Biochemist: The target is the N-terminal domain of an IS110-like transposase from Bacillota.

Target sequence: MISVGIDVSKGKSTVCILKPYGEIVSKPFNITHTQKDLSELSSMLFRLNDEVKIVMEATGIYHLPVLTYLQEKGFFVSVINPYLMKSYRNEKSAKSQNRQD

The starting binder has 73 residues: SLEEELKEFSSLAKEMGFSEEETAILGAAFWLFLRFLEREEGEDEVEFSREELKAFIKKAAVHFFGEEEEENQ

Co-folded model of the target and the binder:
């Protein structure tokens, strides 16, 4: 089983490919949202010949081309609501008064 | 290092009883959270207590796995 994190921003994304228990299969690398780069990414993931779980954050409208492309190729894609990211940060900030340095 | 942080996170998820598939999804989500903090806080490496990691895992698991809804299937 392979997991993929996609950090989407305007015009580009950073991709990291992982195994379930923290081994990095591919260190973070950048792609553009062009057909060429997205097709190369999908080909890379298909060549792994394993189950692939893709996770990305909703980033306004910028993630939609990446999301749509990968879903049309048949990938499992789960999208994190930005509210959850802020919720996680707020919990960490509430505990940060115990953080040293 | 990133790999050490991901391994520590994954070890805790496994200890909490999450499956291989669940741990894979949680790990990718944790990596995205690290990226989010880097953008928002300007910090490359952020220390996490065991309790902070557990809190992340619990919230992420509800979001991704919807345990009560799975029981109705």
């Amino acid at each position: 089983m392979i997991s993929v994190g996609i950090d989407v921003s305007k015009g580009k994304s950073t991709v990291c490919i992982l195994k379930p228990y923290g081994e990095i299969v591919s260190k973070p690398f950048n792609i553009t949202h062009t057909q060429k780069d997205l097709s190369e990414l999908s080909s890379m993931l298909f060549r792994l010949n394993d189950e692939v779980k893709i996770v990305m954050e909703a980033t306004g409208i910028y993630h939609l081309p990446v999301l749509t492309y990968l879903q049309e190729k048949g990938f499992f894609v789960s999208v994190i609501n930005p509210y959850l990211m802020k919720s996680y940060r707020n919990e960490k900030s509430a505990k940060s008064q115990n953080r040293q340095d | 290092s990133l790999e050490e942080e991901l391994k520590e996170f994954s070890s805790l998820a496994k200890e909490m009883g999450f499956s291989e598939e669940e741990t894979a999804i949680l790990g990718a989500a944790f990596w995205l959270f690290l990226r989010f903090l880097e953008r928002e806080e300007g910090e490359d490496e952020v220390e996490f207590s065991r309790e902070e990691l557990k809190a992340f895992i619990k919230k992420a698991a509800v979001h991704f796995f919807g345990e009560e809804e799975e029981e109705n299937q």

Where does it sit?

Structural biologist: Its second helix lies across the target's strands, near Gly5, Cys16 and Val55. Its first meets the stretch from Pro20 to Ile24, and its third meets the region around Tyr88. All the structures and binding outcomes here are computed rather than measured.

Biochemist: Take lysine 14 to arginine. The binder's Lys14, in helix 1, rests against target Tyr21. Does this candidate retain, exceed or fall short of the starting design's predicted binding?

Structural biologist: It retains it. Arginine also meets Tyr21, and probably either long side chain can lie along that ring. The start remains the working design.

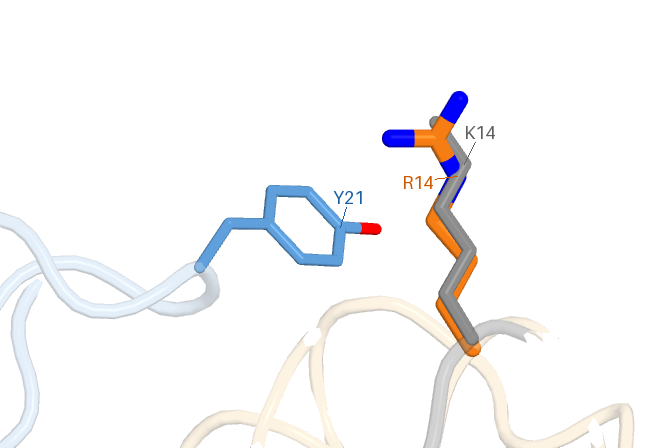
Lysine 14 to arginine beside target Tyr21, with the old side chain gray, the new one orange and target residues blue. The close-ups each come from a single predicted structure, whose polar contacts are dashed; the text counts only contacts that most of the models share.

Biochemist: Consider tryptophan 31 to histidine with histidine 63 to alanine. Trp31, in helix 2, covers target Gly5 to Asp7, Thr14 to Cys16, and Pro28. His63, in helix 3, touches target Leu84 and hydrogen-bonds to the Val79 backbone. Would this outcompete the working design?

Structural biologist: No, it is predicted to lose. His31 reaches only target Cys16 and Leu18, and Ala63 has no lasting contact. Either loss could be responsible.

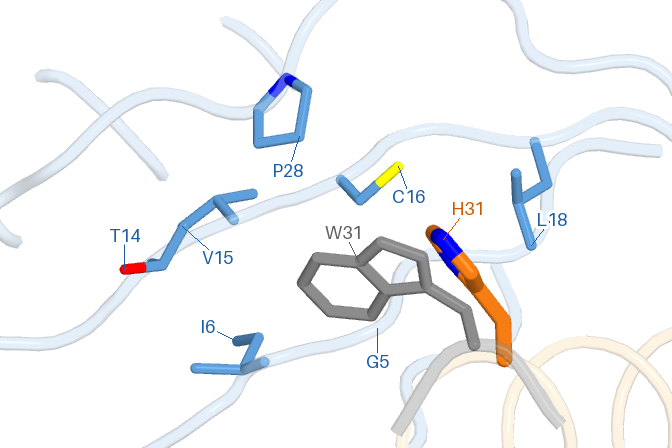
Tryptophan 31 to histidine, with target residues including Gly5, Cys16 and Pro28.

Biochemist: In helix 1, Leu6 touches target Gly22 and Ile24. Does leucine 6 to glutamine gain or lose affinity?

Structural biologist: Neither, in the prediction. Glutamine keeps target Gly22 and trades Ile24 for Leu18, suggesting this spot tolerates a polar group.

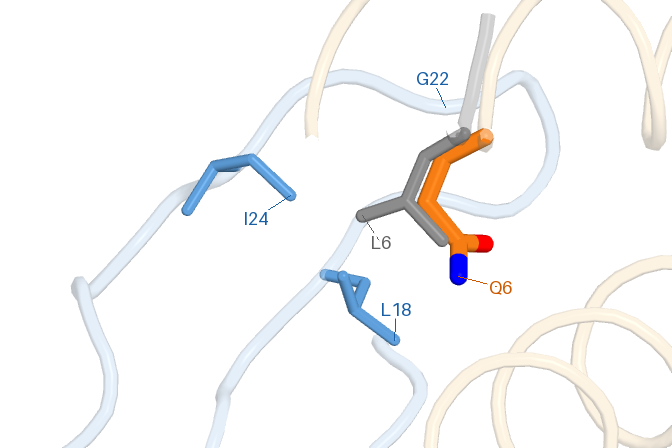
Leucine 6 to glutamine near target Leu18, Gly22 and Ile24.

Biochemist: Phe33, in helix 2, contacts target Met85, Tyr88 and Arg89. Is phenylalanine 33 to tyrosine predicted to be an improvement?

Structural biologist: No, roughly equal. Tyrosine still meets Met85 and Tyr88, so the ring probably does much the same job.

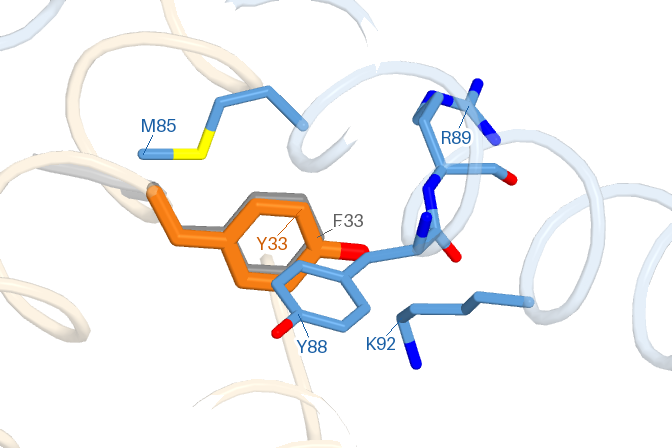
Phenylalanine 33 to tyrosine near target Met85, Tyr88 and Arg89.

Biochemist: Pair glutamate 3 to alanine with lysine 59 to arginine. Glu3, in helix 1, touches target Ile24. Lys59, in helix 3, meets target Tyr88, hydrogen-bonds to Ser87 and forms a salt bridge with Glu91. Does predicted binding go down?

Structural biologist: No, it stays level. Ala3 only grazes the target. Arg59 leans on Leu84 instead of Tyr88 but keeps both polar interactions, which may be why little changes.

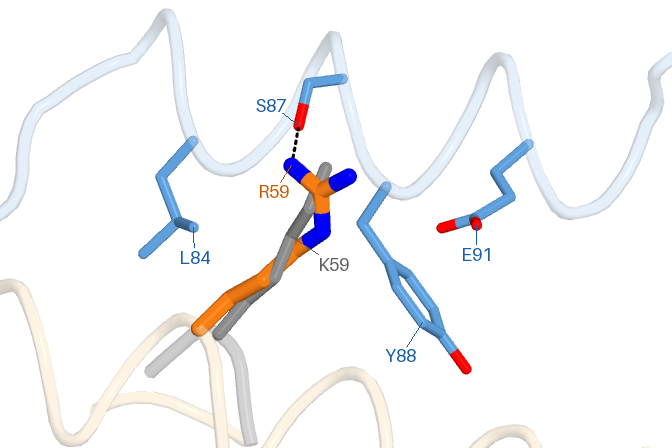
Lysine 59 to arginine near target Leu84, Ser87, Tyr88 and Glu91.

Biochemist: Glu21, in helix 2, touches target Met1 and forms a salt bridge with Lys53. How does glutamate 21 to phenylalanine compare with the working design?

Structural biologist: It retains the predicted binding. The ring meets target Met1, Lys53 and Phe76, perhaps making up for the lost charge pair. The working design is still the start.

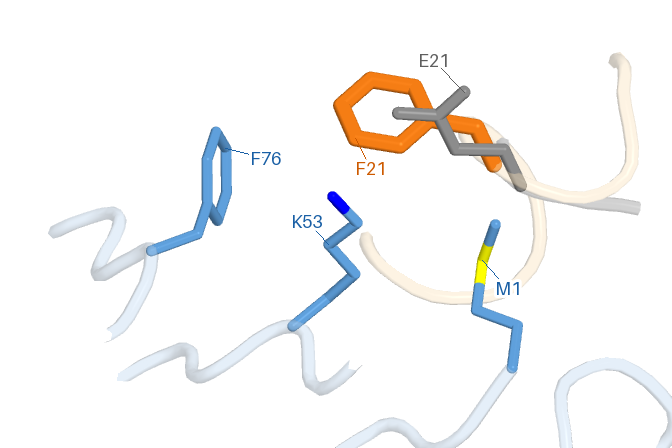
Glutamate 21 to phenylalanine near target Met1, Lys53 and Phe76.

Biochemist: Combine glutamate 3 to arginine with phenylalanine 48 to isoleucine. Glu3 touches target Ile24, and Phe48, in a binder loop, touches target Lys92. Would this outcompete the working design?

Structural biologist: Yes, plausibly it would in the prediction, and it becomes the working design. Arg3 only brushes Ile24, and Ile48 has no lasting target contact. Elsewhere, binder Thr23 gains target Pro20 and binder Ala24 gains Lys53. The contacts don't clearly explain the gain, and neither mutation can take the credit alone.

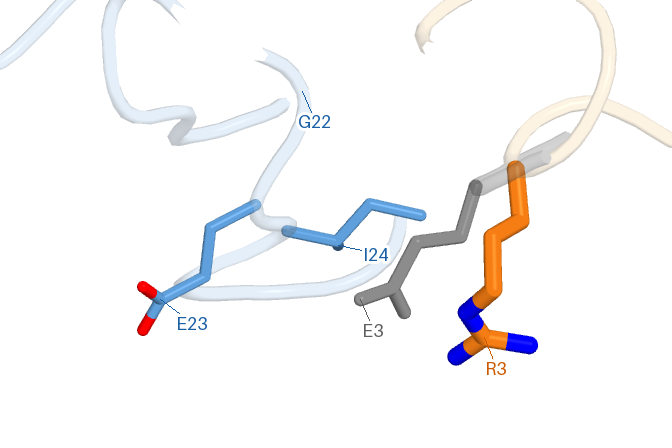
Glutamate 3 to arginine near target Gly22, Glu23 and Ile24.

Biochemist: Gly27, in helix 2, just skims target Ser3 and Leu18. Does glycine 27 to threonine gain or lose affinity?

Structural biologist: It loses predicted affinity. Threonine contacts Leu18 and hydrogen-bonds to the target's Pro20 backbone, but binder Ala28 loses its backbone hydrogen bond to Ser3. The added bulk may keep the helix from seating closely.

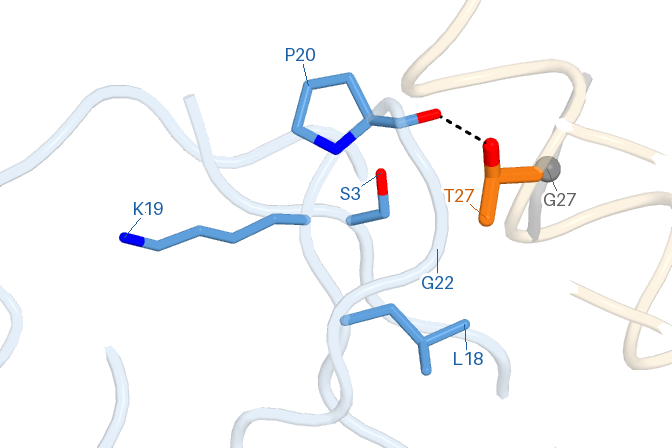
Glycine 27 to threonine near target Ser3, Leu18 and Pro20.

Biochemist: Nearby, binder Ala24 nestles against target Met1, Pro20 and Lys53, with a backbone hydrogen bond to Ser3. Is alanine 24 to asparagine an improvement?

Structural biologist: No, a predicted step backward. Asparagine adds hydrogen bonds to Ser3 and the Met1 backbone, but binder Glu21, Thr23 and Ile25 all lose contacts. It probably crowds a tight spot.

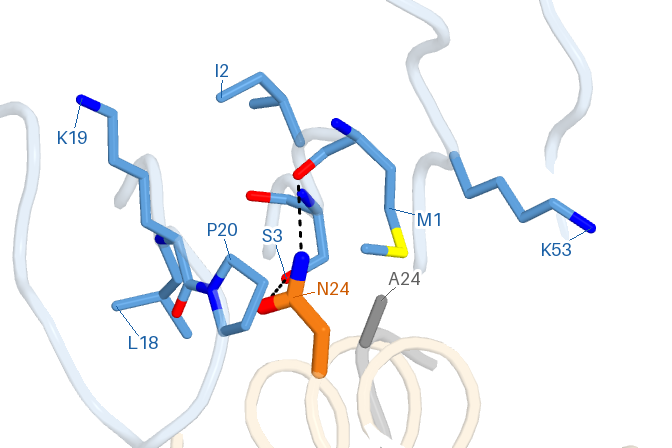
Alanine 24 to asparagine near target Met1, Ser3, Pro20 and Lys53.

Biochemist: Lys7, in helix 1, now has no consistent target contact. After lysine 7 to arginine, does predicted binding drop?

Structural biologist: No, it holds level. Arginine keeps the charge and also stays clear of the target, so there is probably little to change.

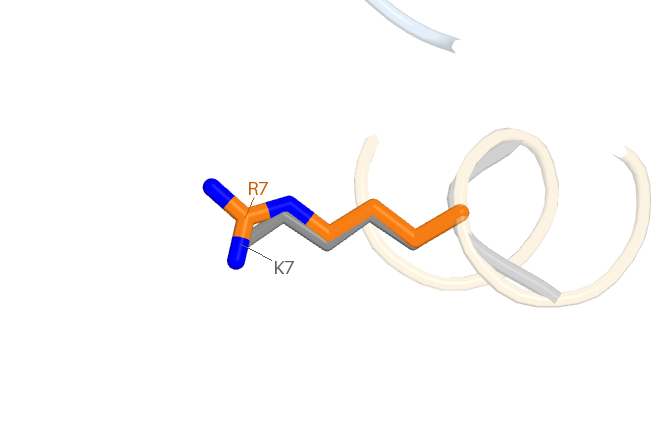
Lysine 7 to arginine, with no target residue close enough to draw.

Biochemist: Binder Phe33 now touches target Met85 and Lys86. Does phenylalanine 33 to valine match, exceed or fall short of the working design?

Structural biologist: It falls short in the prediction. Valine reaches only Met85. Since tyrosine is tolerated, the position seems to want a ring's size and reach.

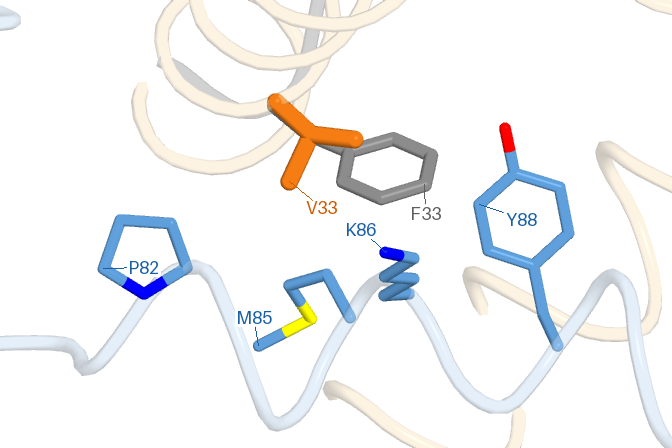
Phenylalanine 33 to valine near target Pro82, Met85 and Lys86.

Biochemist: Take tryptophan 31 to tyrosine with glutamate 52 to tryptophan. Trp31 covers its broad patch on the target's strands, and Glu52, in helix 3, forms a salt bridge with target Arg89. Would this outcompete the working design?

Structural biologist: No, it is predicted to lose badly, and the binder shifts on the target. Tyr31 keeps only target Gly5, Cys16 and Pro28, while Trp52 meets Tyr88 and Lys92. Reduced coverage and the lost salt bridge may both contribute.

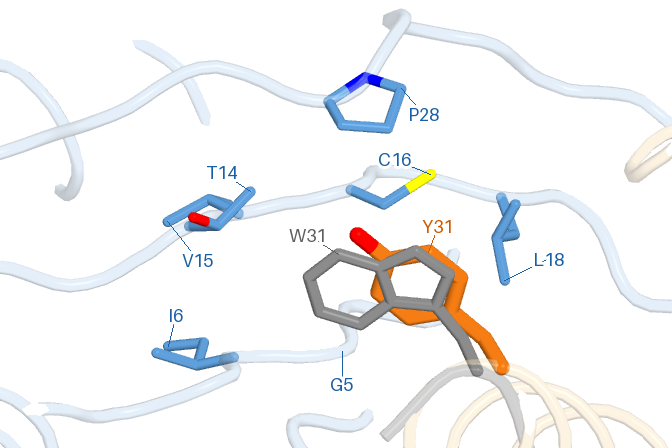
Tryptophan 31 to tyrosine, with target residues including Gly5, Cys16 and Pro28.

Biochemist: Ala55, in the binder's helix 3, grazes target Ser87. Does alanine 55 to proline gain or lose affinity?

Structural biologist: It loses predicted affinity, despite a new contact with target Tyr88. Proline lacks a backbone amide hydrogen and may distort the helix.

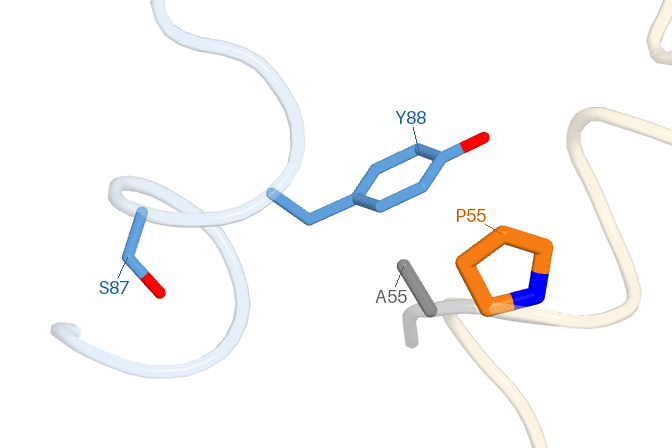
Alanine 55 to proline near target Ser87 and Tyr88.

Biochemist: Consider glutamate 52 to isoleucine, at the binder residue paired with target Arg89. Is that predicted to be an improvement?

Structural biologist: No, a step backward. Isoleucine only brushes target Tyr88. Losing the salt bridge is a likely cause, which also fits the candidate with tryptophan there.

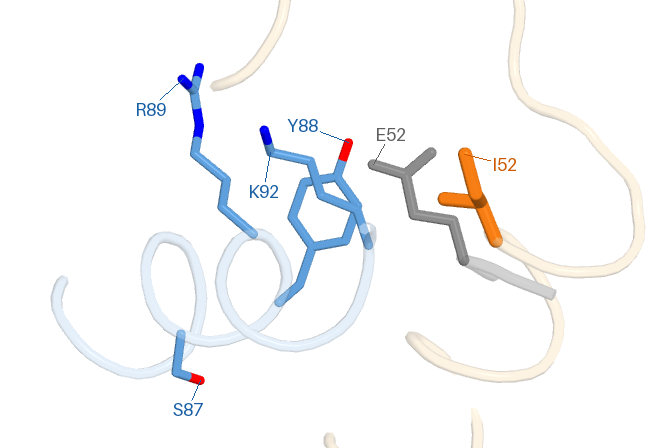
Glutamate 52 to isoleucine near target Tyr88 and Arg89.

Biochemist: Leu32, in helix 2, touches target Ile6, Asp7, Val55, Met56 and Glu57. After leucine 32 to isoleucine, does predicted binding go down?

Structural biologist: No, it goes up, and this becomes the working design. Isoleucine gives up Asp7, keeps the rest and adds target Gly5 and Pro82. Branching closer to the backbone may fit this largely nonpolar hollow better.

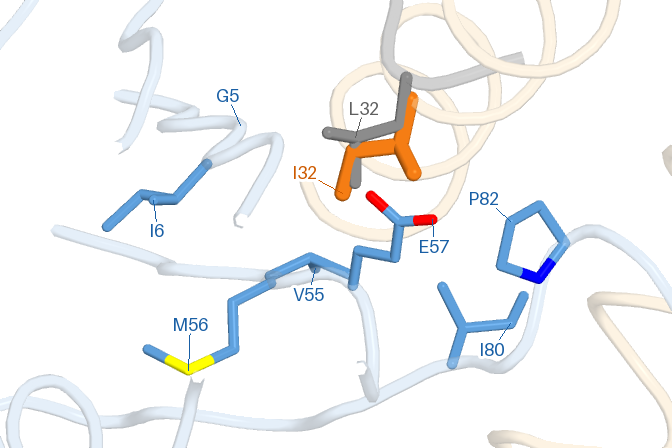
Leucine 32 to isoleucine, with target residues including Gly5, Ile6, Val55 and Pro82.

Biochemist: The binder's loop residue Ile48 has no lasting target contact. Does isoleucine 48 to leucine retain, exceed or fall short of the working design's predicted binding?

Structural biologist: It falls short. Leucine makes no lasting contact either, though binder Ser10 and Lys14 lose interactions with target Tyr21. Local contacts don't explain this; the effect may run through the binder's own fold.

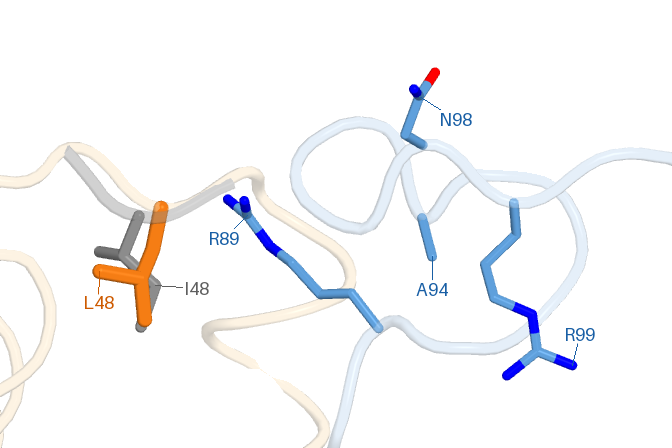
Isoleucine 48 to leucine, with target Arg89, Ala94, Asn98 and Arg99.

Biochemist: Pair threonine 23 to phenylalanine with leucine 53 to alanine. Thr23, in helix 2, touches target Pro20 and Tyr21, while Leu53, in helix 3, stays off the target. Would this outcompete the working design?

Structural biologist: No, it is predicted to lose by a wide margin. Phe23 keeps only Tyr21, Ala53 remains out of contact, and the binder shifts, rearranging the contacts of helix 1. The ring may crowd the target's loop, or the alanine may loosen the binder's core.

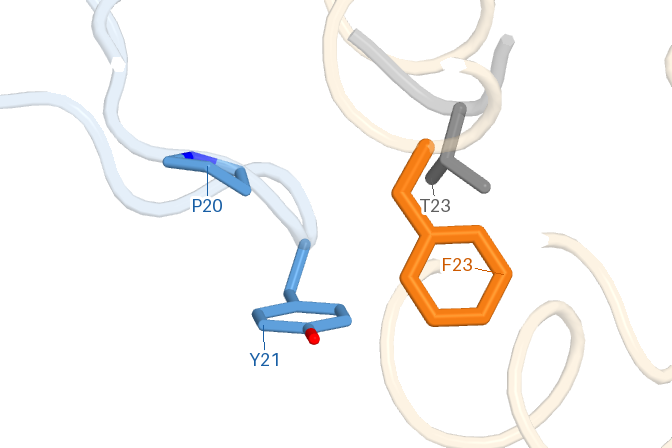
Threonine 23 to phenylalanine near target Pro20 and Tyr21.

Biochemist: In helix 3, take arginine 50 to lysine with phenylalanine 56 to isoleucine. Arg50 has no consistent target contact, and Phe56 rests on target Met85. Does this gain or lose affinity?

Structural biologist: It loses a great deal of predicted affinity. Lys50 stays off the target, and Ile56 touches Met85 and Tyr88, so the direct contacts hardly account for it. Losing the ring may reshape the binder, but the mutations can't be separated.

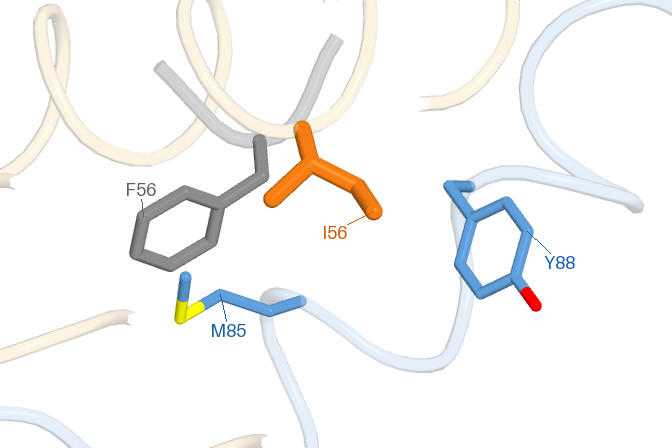
Phenylalanine 56 to isoleucine near target Met85 and Tyr88.

Biochemist: Which design is best overall?

Structural biologist: The one carrying glutamate 3 to arginine, phenylalanine 48 to isoleucine and leucine 32 to isoleucine. It is predicted to bind far better than the start, with a confidently modelled interface.

Final sequence: SLREELKEFSSLAKEMGFSEEETAILGAAFWIFLRFLEREEGEDEVEISREELKAFIKKAAVHFFGEEEEENQ

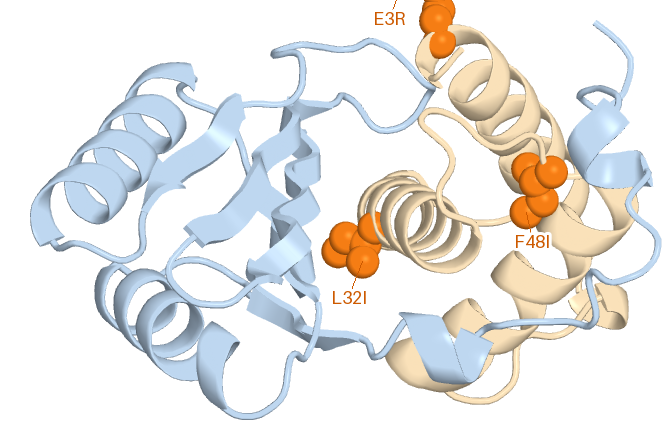
The final complex, with the target pale blue, the binder pale orange and side chains that differ from the start as orange spheres.

Biochemist: So what does this target want from a binder?

Structural biologist: The predictions favor a closely seated second helix. Binder Trp31 spreads over the target's strands, Ile32 fits between target Ile6, Val55 and Pro82, and an aromatic ring at 33 reaches Met85. Binder positions 24 and 27 do best small, near target Ser3 and Pro20. In the final model, binder Arg35 and Arg39 pair with target Asp7, and binder Phe56, His63 and Phe64 cover the surface around Ile80 and Met85, though none of these is varied alone.

They also favor glutamate at binder position 52 and isoleucine over leucine at 48, even though neither holds a lasting target contact in the final model. Positions 6, 7, 14 and 21 tolerate the substitutions tried. The things to avoid are extra bulk at 24 or 27, even when it adds hydrogen bonds, a short side chain at 33 and proline at 55. Smaller rings at 31, a bulky residue at 23 and losing the ring at 56 also look risky, though that evidence comes only from paired mutations.